The target is the HTH marR-type domain-containing protein from Nakamurella, and the binder is a nanobody. No binding was measured here: the interfaces were generated by a model, and the effects on binding were predicted from them. Residues are numbered sequentially along each chain as shown, not by an antibody scheme.

Target sequence: MGDAEDATVTAAAAALRELILAGEKYRQVASAHLGLDVGAAQAVSYLYSRGAMGQRDLGVLLGFNTSSITALVDRLERDRIARRLPHPTDRRRTVLQLTEDGRAAVDALGPWFVAAFDDIEPAAMPTVTAALSTIAENLRVQTQDMAARRPAKASGADGR
Starting nanobody: QVQLVETGGGLVQAGGSLRLSCATSGFSVSDFGMGWYRQAPGKERELVASIFILGFTKYADSVKGRFTISRDNAKNTISLEMNSLKPDDTAVYYCNIVGGEYDDGDNWGQGTQVTVSS

Backbone model:
């Protein structure tokens, strides 16, 4: 079925690929400004956008094992980018939160990030926001589904 | 002391609407991802909507397009607007912090009952 809707989705998918490539480059440059490697920058991005969360939850989001996430969190705390706090609704647990300095460092990059929306009509911004949020969630869910099914990949089809 | 107080539930006909509210104290909703959970009799509590500190929201498939979560940082409250309600939405609704894919808090409010009759 090669109708106009298929062509439209194909064009949108191509645009999404270009957006991802540009975003990866942006993240490399932005993380260098923060003095962080890719994993640490991603951790900071989750804390910045989602708020404080448990170390285990952050590890799951990053795909890190227990020792790797512990080492990362220790480094962020040592560098004063993040701190551990008691979990407000589960006193047996802690959360990791960006410090004022950590948040300010990311905020300082904000003008460059916001400039990505230059030339988008202000009236279109609510639609853009909704679309980007939907696409990001769909991509995250599909990526998780793909990861969960990887152990079930076909064993050697011809036995060689 | 941390408190979570849910209000706004009630009995409503299918197709109707309700607005739930969660008043929080002892922490700031501006620092955490917040969510609405529900628990029907004999079922596990499930997350149905979440809102993160920069405004990103997530919804369970069963409520997408019908429910809207919002946050008021100044009042330290979280709200859930529920439209086009179905009998399957009947549950006790709770609010709490969402930091990952699964809730793990030990401090819950009493919740607010939503009952949808056909």
């Amino acid at each position: 079925m090669g109708d106009a809707e298929d062509a439209t989705v194909t064009a949108a998918a191509a645009a999404l690929r270009e957006l991802i490539l540009a975003g990866e480059k942006y993240r490399q440059v932005a993380s260098a400004h923060l003095g962080l490697d890719v994993g640490a920058a991603q951790a900071v991005s989750y804390l910045y956008s989602r708020g404080a969360m448990g170390q285990r939850d952050l590890g799951v989001l990053l795909g890190f094992n227990t020792s790797s996430i512990t080492a990362l969190v220790d480094r962020l705390e040592r560098d004063r980018i993040a701190r551990r706090l008691p979990h407000p609704t589960d006193r047996r647990r802690t959360v990791l939160q960006l410090t004022e300095d950590g948040r300010a460092a990311v905020d300082a990059l904000g003008p460059w990030f916001v400039a990505a929306f230059d030339d988008i009509e202000p009236a279109a911004m609510p639609t853009v926001t909704a679309a980007l949020s939907t696409i990001a969630e769909n991509l995250r869910v599909q990526t998780q589904d793909m990861a969960a099914r990887r152990p079930a990949k076909a064993s050697g089809a011809d036995g060689r | 002391q941390v408190q979570l107080v849910e209000t706004g539930g009630g009995l409503v006909q299918a197709g109707g609407s309700l607005r739930l509210s969660c008043a929080t104290s002892g922490f700031s909703v501006s620092d955490f991802g917040m969510g609405w959970y529900r628990q029907a009799p004999g079922k596990e509590r499930e997350l149905v909507a979440s809102i993160f500190i920069l405004g990103f929201t997530k919804y369970a498939d069963s409520v997408k397009g019908r429910f809207t979560i919002s946050r008021d940082n100044a009042k330290n409250t979280i709200s859930l607007e529920m439209n086009s309600l179905k009998p399957d939405d009947t549950a006790v609704y709770y609010c709490n912090i969402v930091g990952g894919e699964y809730d793990d808090g030990d401090n819950w409010g009493q919740g607010t009952q939503v009952t949808v009759s056909s």

In its modelled pose, the starting nanobody used all three CDRs. In CDR1, Phe32 lay against the target's Ala52, Pro88 and Val95, while the backbones of Asp31 and Gly33 paired with target Ala52 and Arg50. In CDR2, Phe52 and Ile53 covered target Arg50, Leu54 sat on Tyr48 and Ser49, and Lys58 was close to Arg140, a like charge. In CDR3, Asn96 hydrogen-bonded to target Thr89, Asp104 formed a salt bridge with Arg93, and the backbones of Asp106 and Asn107 paired with Thr89. Much of this target surface is basic.

The first candidate carried three mutations, Phe52 to Glu and Leu54 to Ser in CDR2 and Gly100 to Tyr in CDR3. Together they were predicted to improve binding, and this became the incumbent. Phe52 had only rested on target Arg50, whereas Glu52 also formed a salt bridge with it. Ser54 kept the backbone pairing with Ser49 but gave up Tyr48. Gly100 had made little contact, while Tyr100 reached Asp57 and Leu61 and hydrogen-bonded to Arg50. The new charge pairing probably helped, though the three effects cannot be separated.

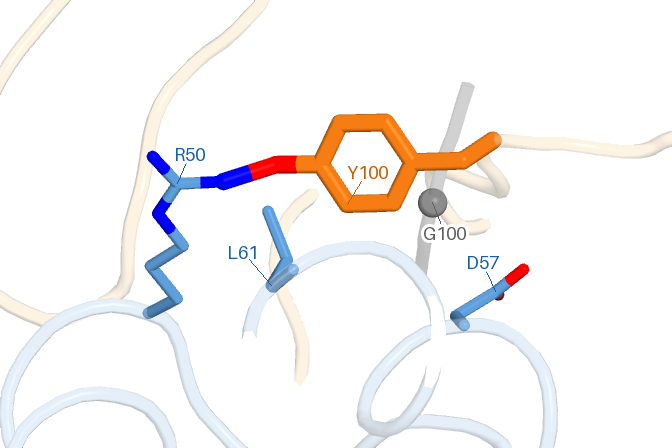
Gly100 to Tyr, with the old side chain in gray, the new one in orange and target residues Arg50, Asp57 and Leu61 in blue. These views use one predicted model apiece and draw its polar contacts as dashes; the discussion ignores those that don't recur across predictions.

Next came Phe27 to Ile in CDR1 with Val98 to Pro in CDR3. It was a pair whose predicted consequence was far worse binding, so the incumbent stayed. Phe27 had lain against target Pro88, and Val98 had no steady partner. The model gave no reliable placement for either new residue, so the contacts cannot show which mutation did the harm.

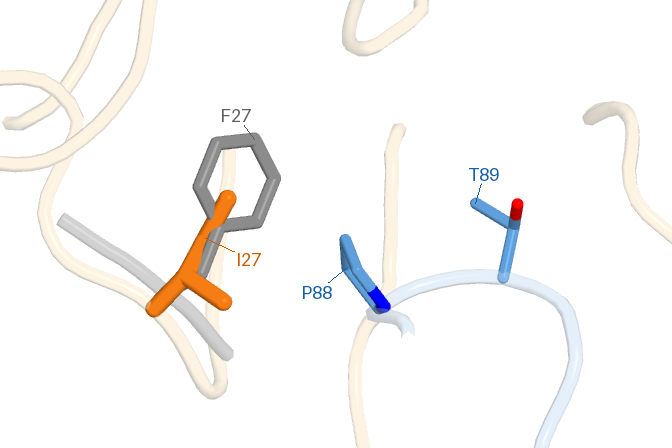
Phe27 to Ile, shown with target residues Pro88 and Thr89.

The next candidate had one mutation, Phe32 to Leu in CDR1. Scored against the incumbent, its binding was judged far worse, and it was dropped. Phe32 filled the space beside target Ala52, Pro88 and Val95. Leucine is also hydrophobic but lacks the aromatic ring, which may be what this patch needs. The variant's pose was too uncertain to show what replaced those contacts.

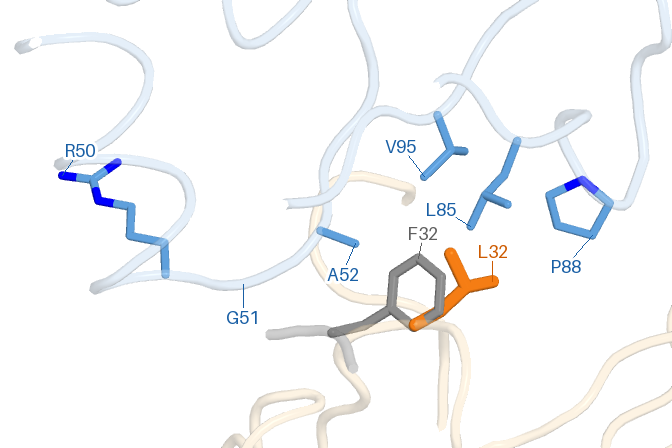
Phe32 to Leu, shown with target residues Arg50, Gly51, Ala52, Leu85, Pro88 and Val95.

Two neighbors in CDR2 then changed together, Ile53 to Arg and Ser54 to Leu. Predicted binding under this pair was improved, and it became the incumbent. Ile53 had touched target Tyr48, Arg50 and Gly51; Arg53 still covered the last two and added a side-chain hydrogen bond to the backbone of Tyr48, despite lying near the like-charged Arg103. Leu54 regained contact with Tyr48 and kept the backbone pairing with Ser49. The added hydrogen bond and the larger hydrophobic side chain plausibly both contributed.

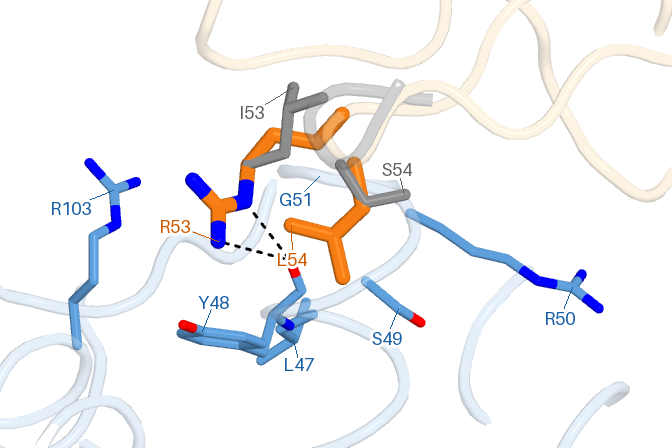
Ile53 to Arg and Ser54 to Leu, shown with target residues Leu47, Tyr48, Ser49, Arg50, Gly51 and Arg103.

The following candidate combined Lys58 to Glu in CDR2 with Tyr100 to Ile in CDR3. What the pair did to binding, by prediction, was reduce it, and the incumbent held. Lys58 had paired with target Glu137 while crowding Arg140; Glu58 formed a salt bridge with Arg140 instead. Tyr100 had sat on Asp57 and Val60, but Ile100 lay against His87 and Arg93. Contacts from Asp31, Phe32 and Asn96 also thinned, so the shifted loop may have cost more than the new salt bridge returned.

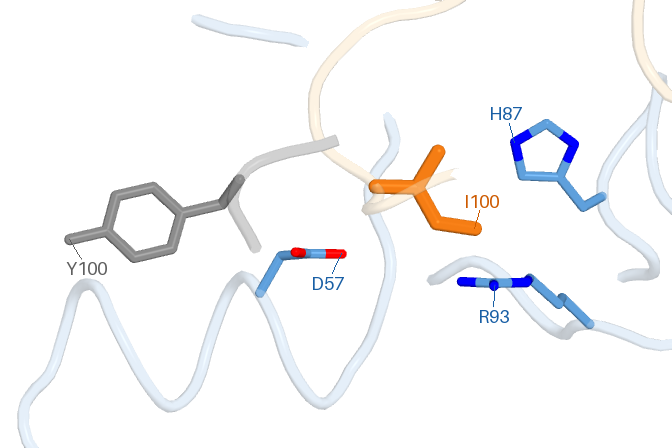
Tyr100 to Ile, with the old binder laid onto the new pose and target residues Asp57, His87 and Arg93 drawn.

Arg53 to Tyr in CDR2 was then tried with Gly105 to Asn in CDR3. The pair's computed consequence was far worse binding, and it was not carried forward. Arg53 had bonded to the backbone of target Tyr48 and covered Arg50 and Gly51, while Gly105 had only grazed Thr89 and Asp90. Tyrosine lacks arginine's charge and reach, but neither new residue was placed reliably, so the cause stays open.

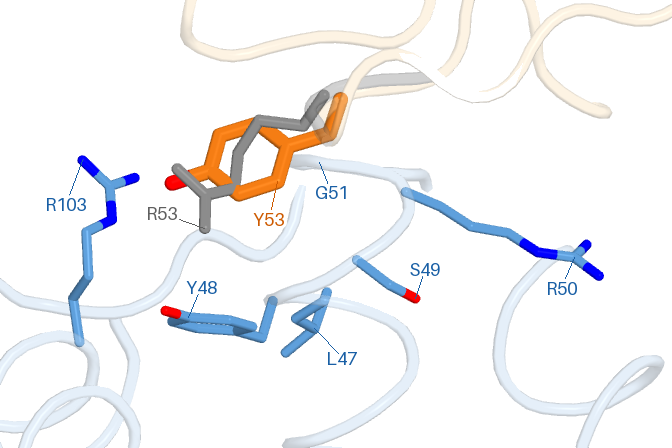
Arg53 to Tyr, with the variant laid onto the earlier design's pose and target residues Leu47, Tyr48, Ser49, Arg50, Gly51 and Arg103 drawn.

Position 105 was then mutated alone, Gly105 to Tyr. Scored against the incumbent, its binding was judged better, and it took over as the incumbent. Where glycine had offered almost no surface, Tyr105 lay against target His87, Asp90 and Arg93. The likely gain was the added aromatic contact, which outweighed the loss of Asp106's contact with Arg91.

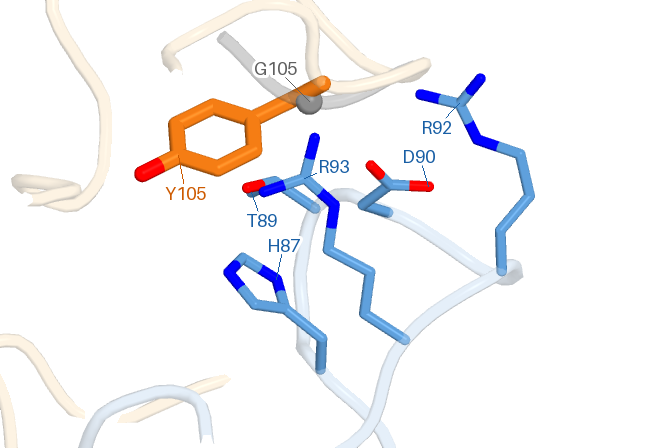
Gly105 to Tyr, shown with target residues His87, Thr89, Asp90, Arg92 and Arg93.

Lys58 to Asp, in CDR2, was the sole mutation in the next candidate. Predicted binding was preserved, about equal to the incumbent's, which was kept. Lys58 had sat near target Arg140, positive against positive. Asp58 formed a salt bridge with Arg140 but came close to the acidic Glu137, and the attraction and repulsion may have roughly cancelled.

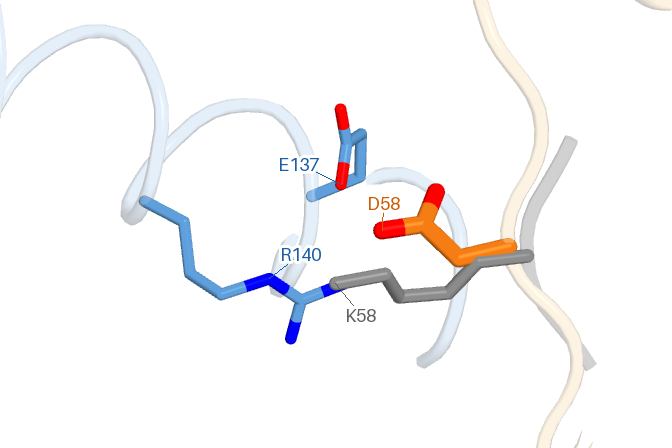
Lys58 to Asp, shown with target residues Glu137 and Arg140.

Gly33 to Thr in CDR1 was next paired with Tyr100 to Gly in CDR3. What this did to predicted binding was essentially nothing, and the incumbent remained. Thr33 kept the backbone pairing with target Arg50 and added a side-chain hydrogen bond to that residue's backbone. Gly100 lost the contacts Tyr100 had made with Asp57 and Leu61. A gain at one position may have offset a loss at the other, but the pair cannot show this.

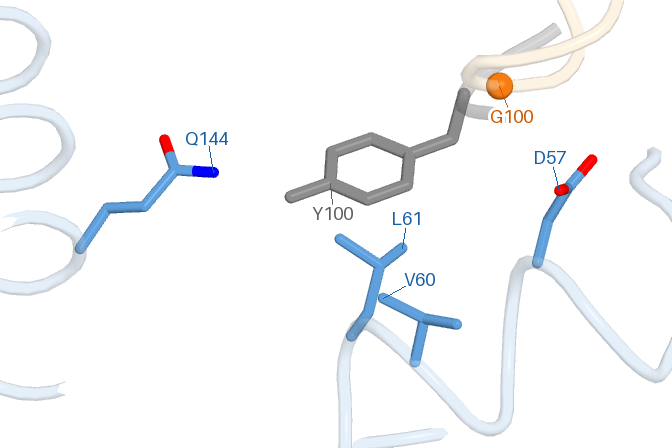
Tyr100 to Gly, shown with target residues Asp57, Val60, Leu61 and Gln144.

The next candidate joined Lys58 to Ser in CDR2 with Glu101 to Tyr in CDR3. It was a combination whose predicted consequence was better binding, and it became the incumbent. Ser58 replaced the like-charge contact with a hydrogen bond to target Arg140. Glu101 had touched Val60 and bonded to Asp57 through its backbone; Tyr101 spread over Arg56, Asp57 and Val60. Relief of the charge clash and the larger aromatic surface are both plausible reasons.

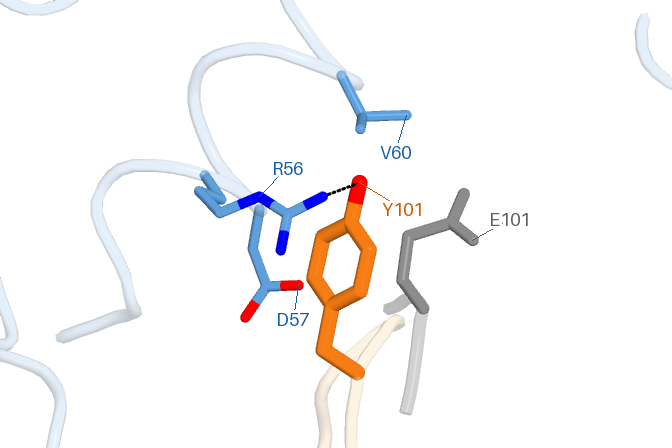
Glu101 to Tyr, shown with target residues Arg56, Asp57 and Val60.

Two CDR2 mutations followed, Arg53 to Asn and Phe56 to Ile. Scored against the incumbent, the pair was judged to bind worse, and the incumbent stood. Asn53 kept the backbone pairings with target Ser49 and Arg50 but lost the side-chain hydrogen bond to the backbone of Tyr48. Phe56 had rested on Ser133, which Ile56 hardly reached. The shorter side chain at 53 and the lost ring at 56 could each have contributed.

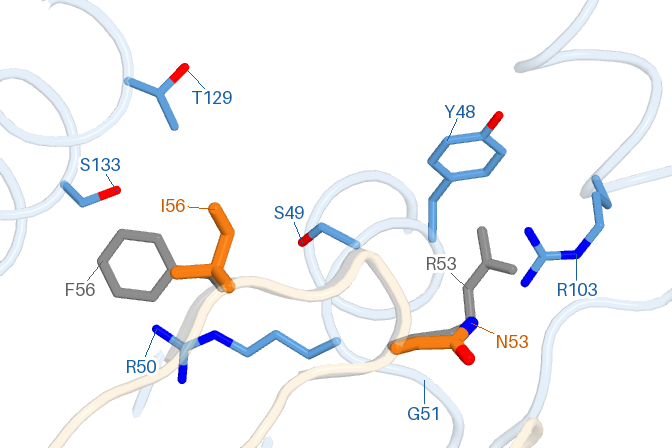
Arg53 to Asn and Phe56 to Ile, shown with target residues Tyr48, Ser49, Arg50, Gly51, Arg103, Thr129 and Ser133.

Leu54 to Ala in CDR2 then came with Tyr105 to Phe in CDR3. Predicted binding under the pair was badly impaired, and it was set aside. Ala54 still touched target Tyr48 and Ser49, and Phe105 kept His87 and added Pro88. Alanine offers less hydrophobic surface than leucine, but the listed contacts do not account for so large a drop.

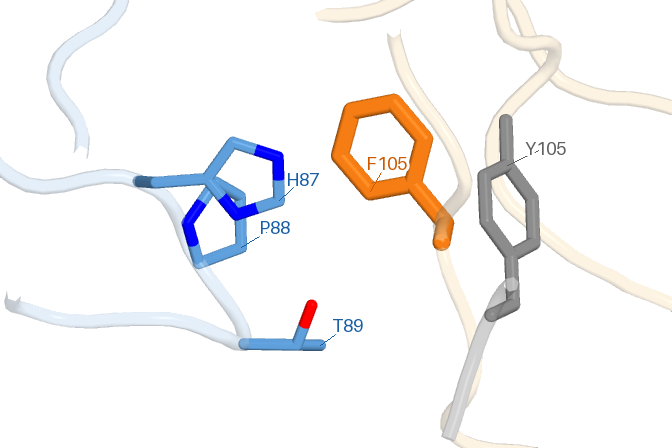
Tyr105 to Phe, with the old binder laid onto the new pose and target residues His87, Pro88 and Thr89 drawn.

Phe32 to Ile in CDR1 was tested with Gly99 to Tyr in CDR3. What the pair did to predicted binding was reduce it greatly, so the incumbent stayed. Phe32 had covered target Ala52, Pro88 and Val95, but Ile32 kept only Ala52. Tyr99, for all its added bulk, touched Asp57 no more than Gly99 had. The lost aromatic contact at 32 is the likelier cause.

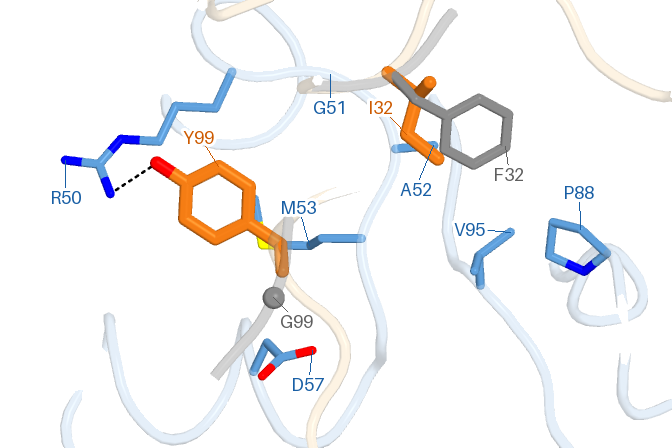
Phe32 to Ile and Gly99 to Tyr, shown with target residues Arg50, Gly51, Ala52, Met53, Asp57, Pro88 and Val95.

Two CDR1 neighbors changed next, Asp31 to Glu and Phe32 to Leu. The predicted consequence was far worse binding, and the pair was rejected. Asp31 had paired with target Ala52 through its backbone, beside Phe32 in its usual place. Neither replacement was confidently placed. Losing the aromatic ring at 32 could explain the result, leaving the effect of Glu31 unknown.

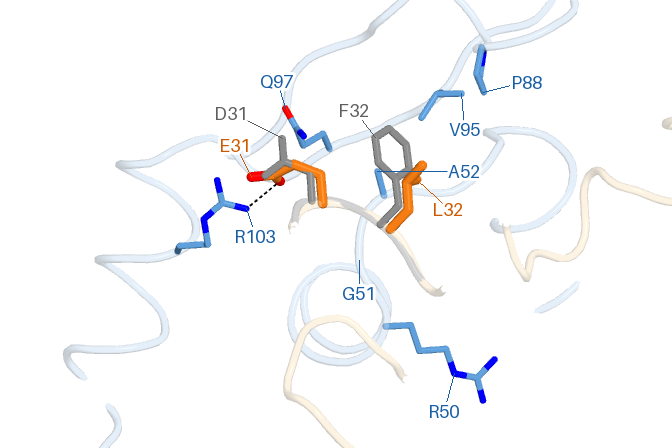
Asp31 to Glu and Phe32 to Leu, shown with target residues Arg50, Gly51, Ala52, Pro88, Val95, Gln97 and Arg103.

Another candidate changed three CDR3 residues, Tyr101 to Asp, Tyr105 to Gly and Asp106 to Glu. Scored against the incumbent, its binding was judged worse, and it was not adopted. Asp101 and Gly105 lost nearly all the contact that the tyrosines had made with target Arg56, Asp57, Val60 and His87. Glu106 gained a salt bridge with Arg92 but lost the backbone pairing with Thr89. Removing two aromatic side chains probably hurt, though the shares cannot be divided.

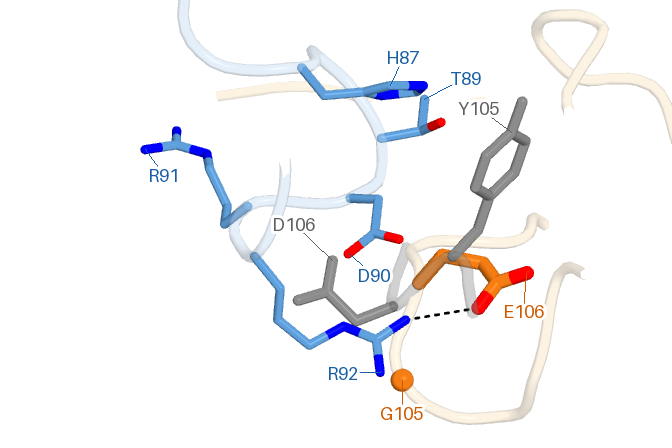
Tyr105 to Gly and Asp106 to Glu, shown with target residues His87, Thr89, Asp90, Arg91 and Arg92.

The overall best was therefore the incumbent created by Lys58 to Ser with Glu101 to Tyr, predicted to bind far better than the starting nanobody. It differed from the start by Glu52, Arg53, Ser58, Tyr100, Tyr101 and Tyr105.

Final nanobody: QVQLVETGGGLVQAGGSLRLSCATSGFSVSDFGMGWYRQAPGKERELVASIERLGFTSYADSVKGRFTISRDNAKNTISLEMNSLKPDDTAVYYCNIVGYYYDDYDNWGQGTQVTVSS

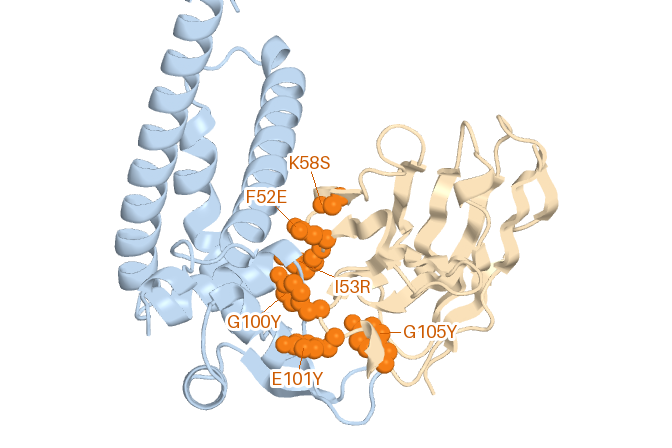
The whole final complex, with the target in pale blue, the binder in pale orange and the side chains that differ from the start as orange spheres.

For this target, the predictions most firmly favor an aromatic Phe32 against Ala52, Pro88 and Val95: leucine alone was far worse, and both later candidates that replaced this phenylalanine also fell far. Tyr105 beside His87 was clearly favored over glycine when tested alone. In CDR2, the predictions favor Glu52 facing the basic Arg50 and Arg140, a long, hydrogen-bonding Arg53 and a bulky hydrophobic Leu54, though each was tested only in company. Position 58 looks tolerant: aspartate matched lysine, and serine came in with an improvement shared with Tyr101. That tyrosine suits the surface around Arg56 and Val60, while Tyr100 seems less critical, since glycine was tolerated there alongside Thr33. What the predictions advise against is trimming Phe32 to an aliphatic residue and, less certainly, shortening Arg53 or Leu54 or stripping the tyrosines from CDR3.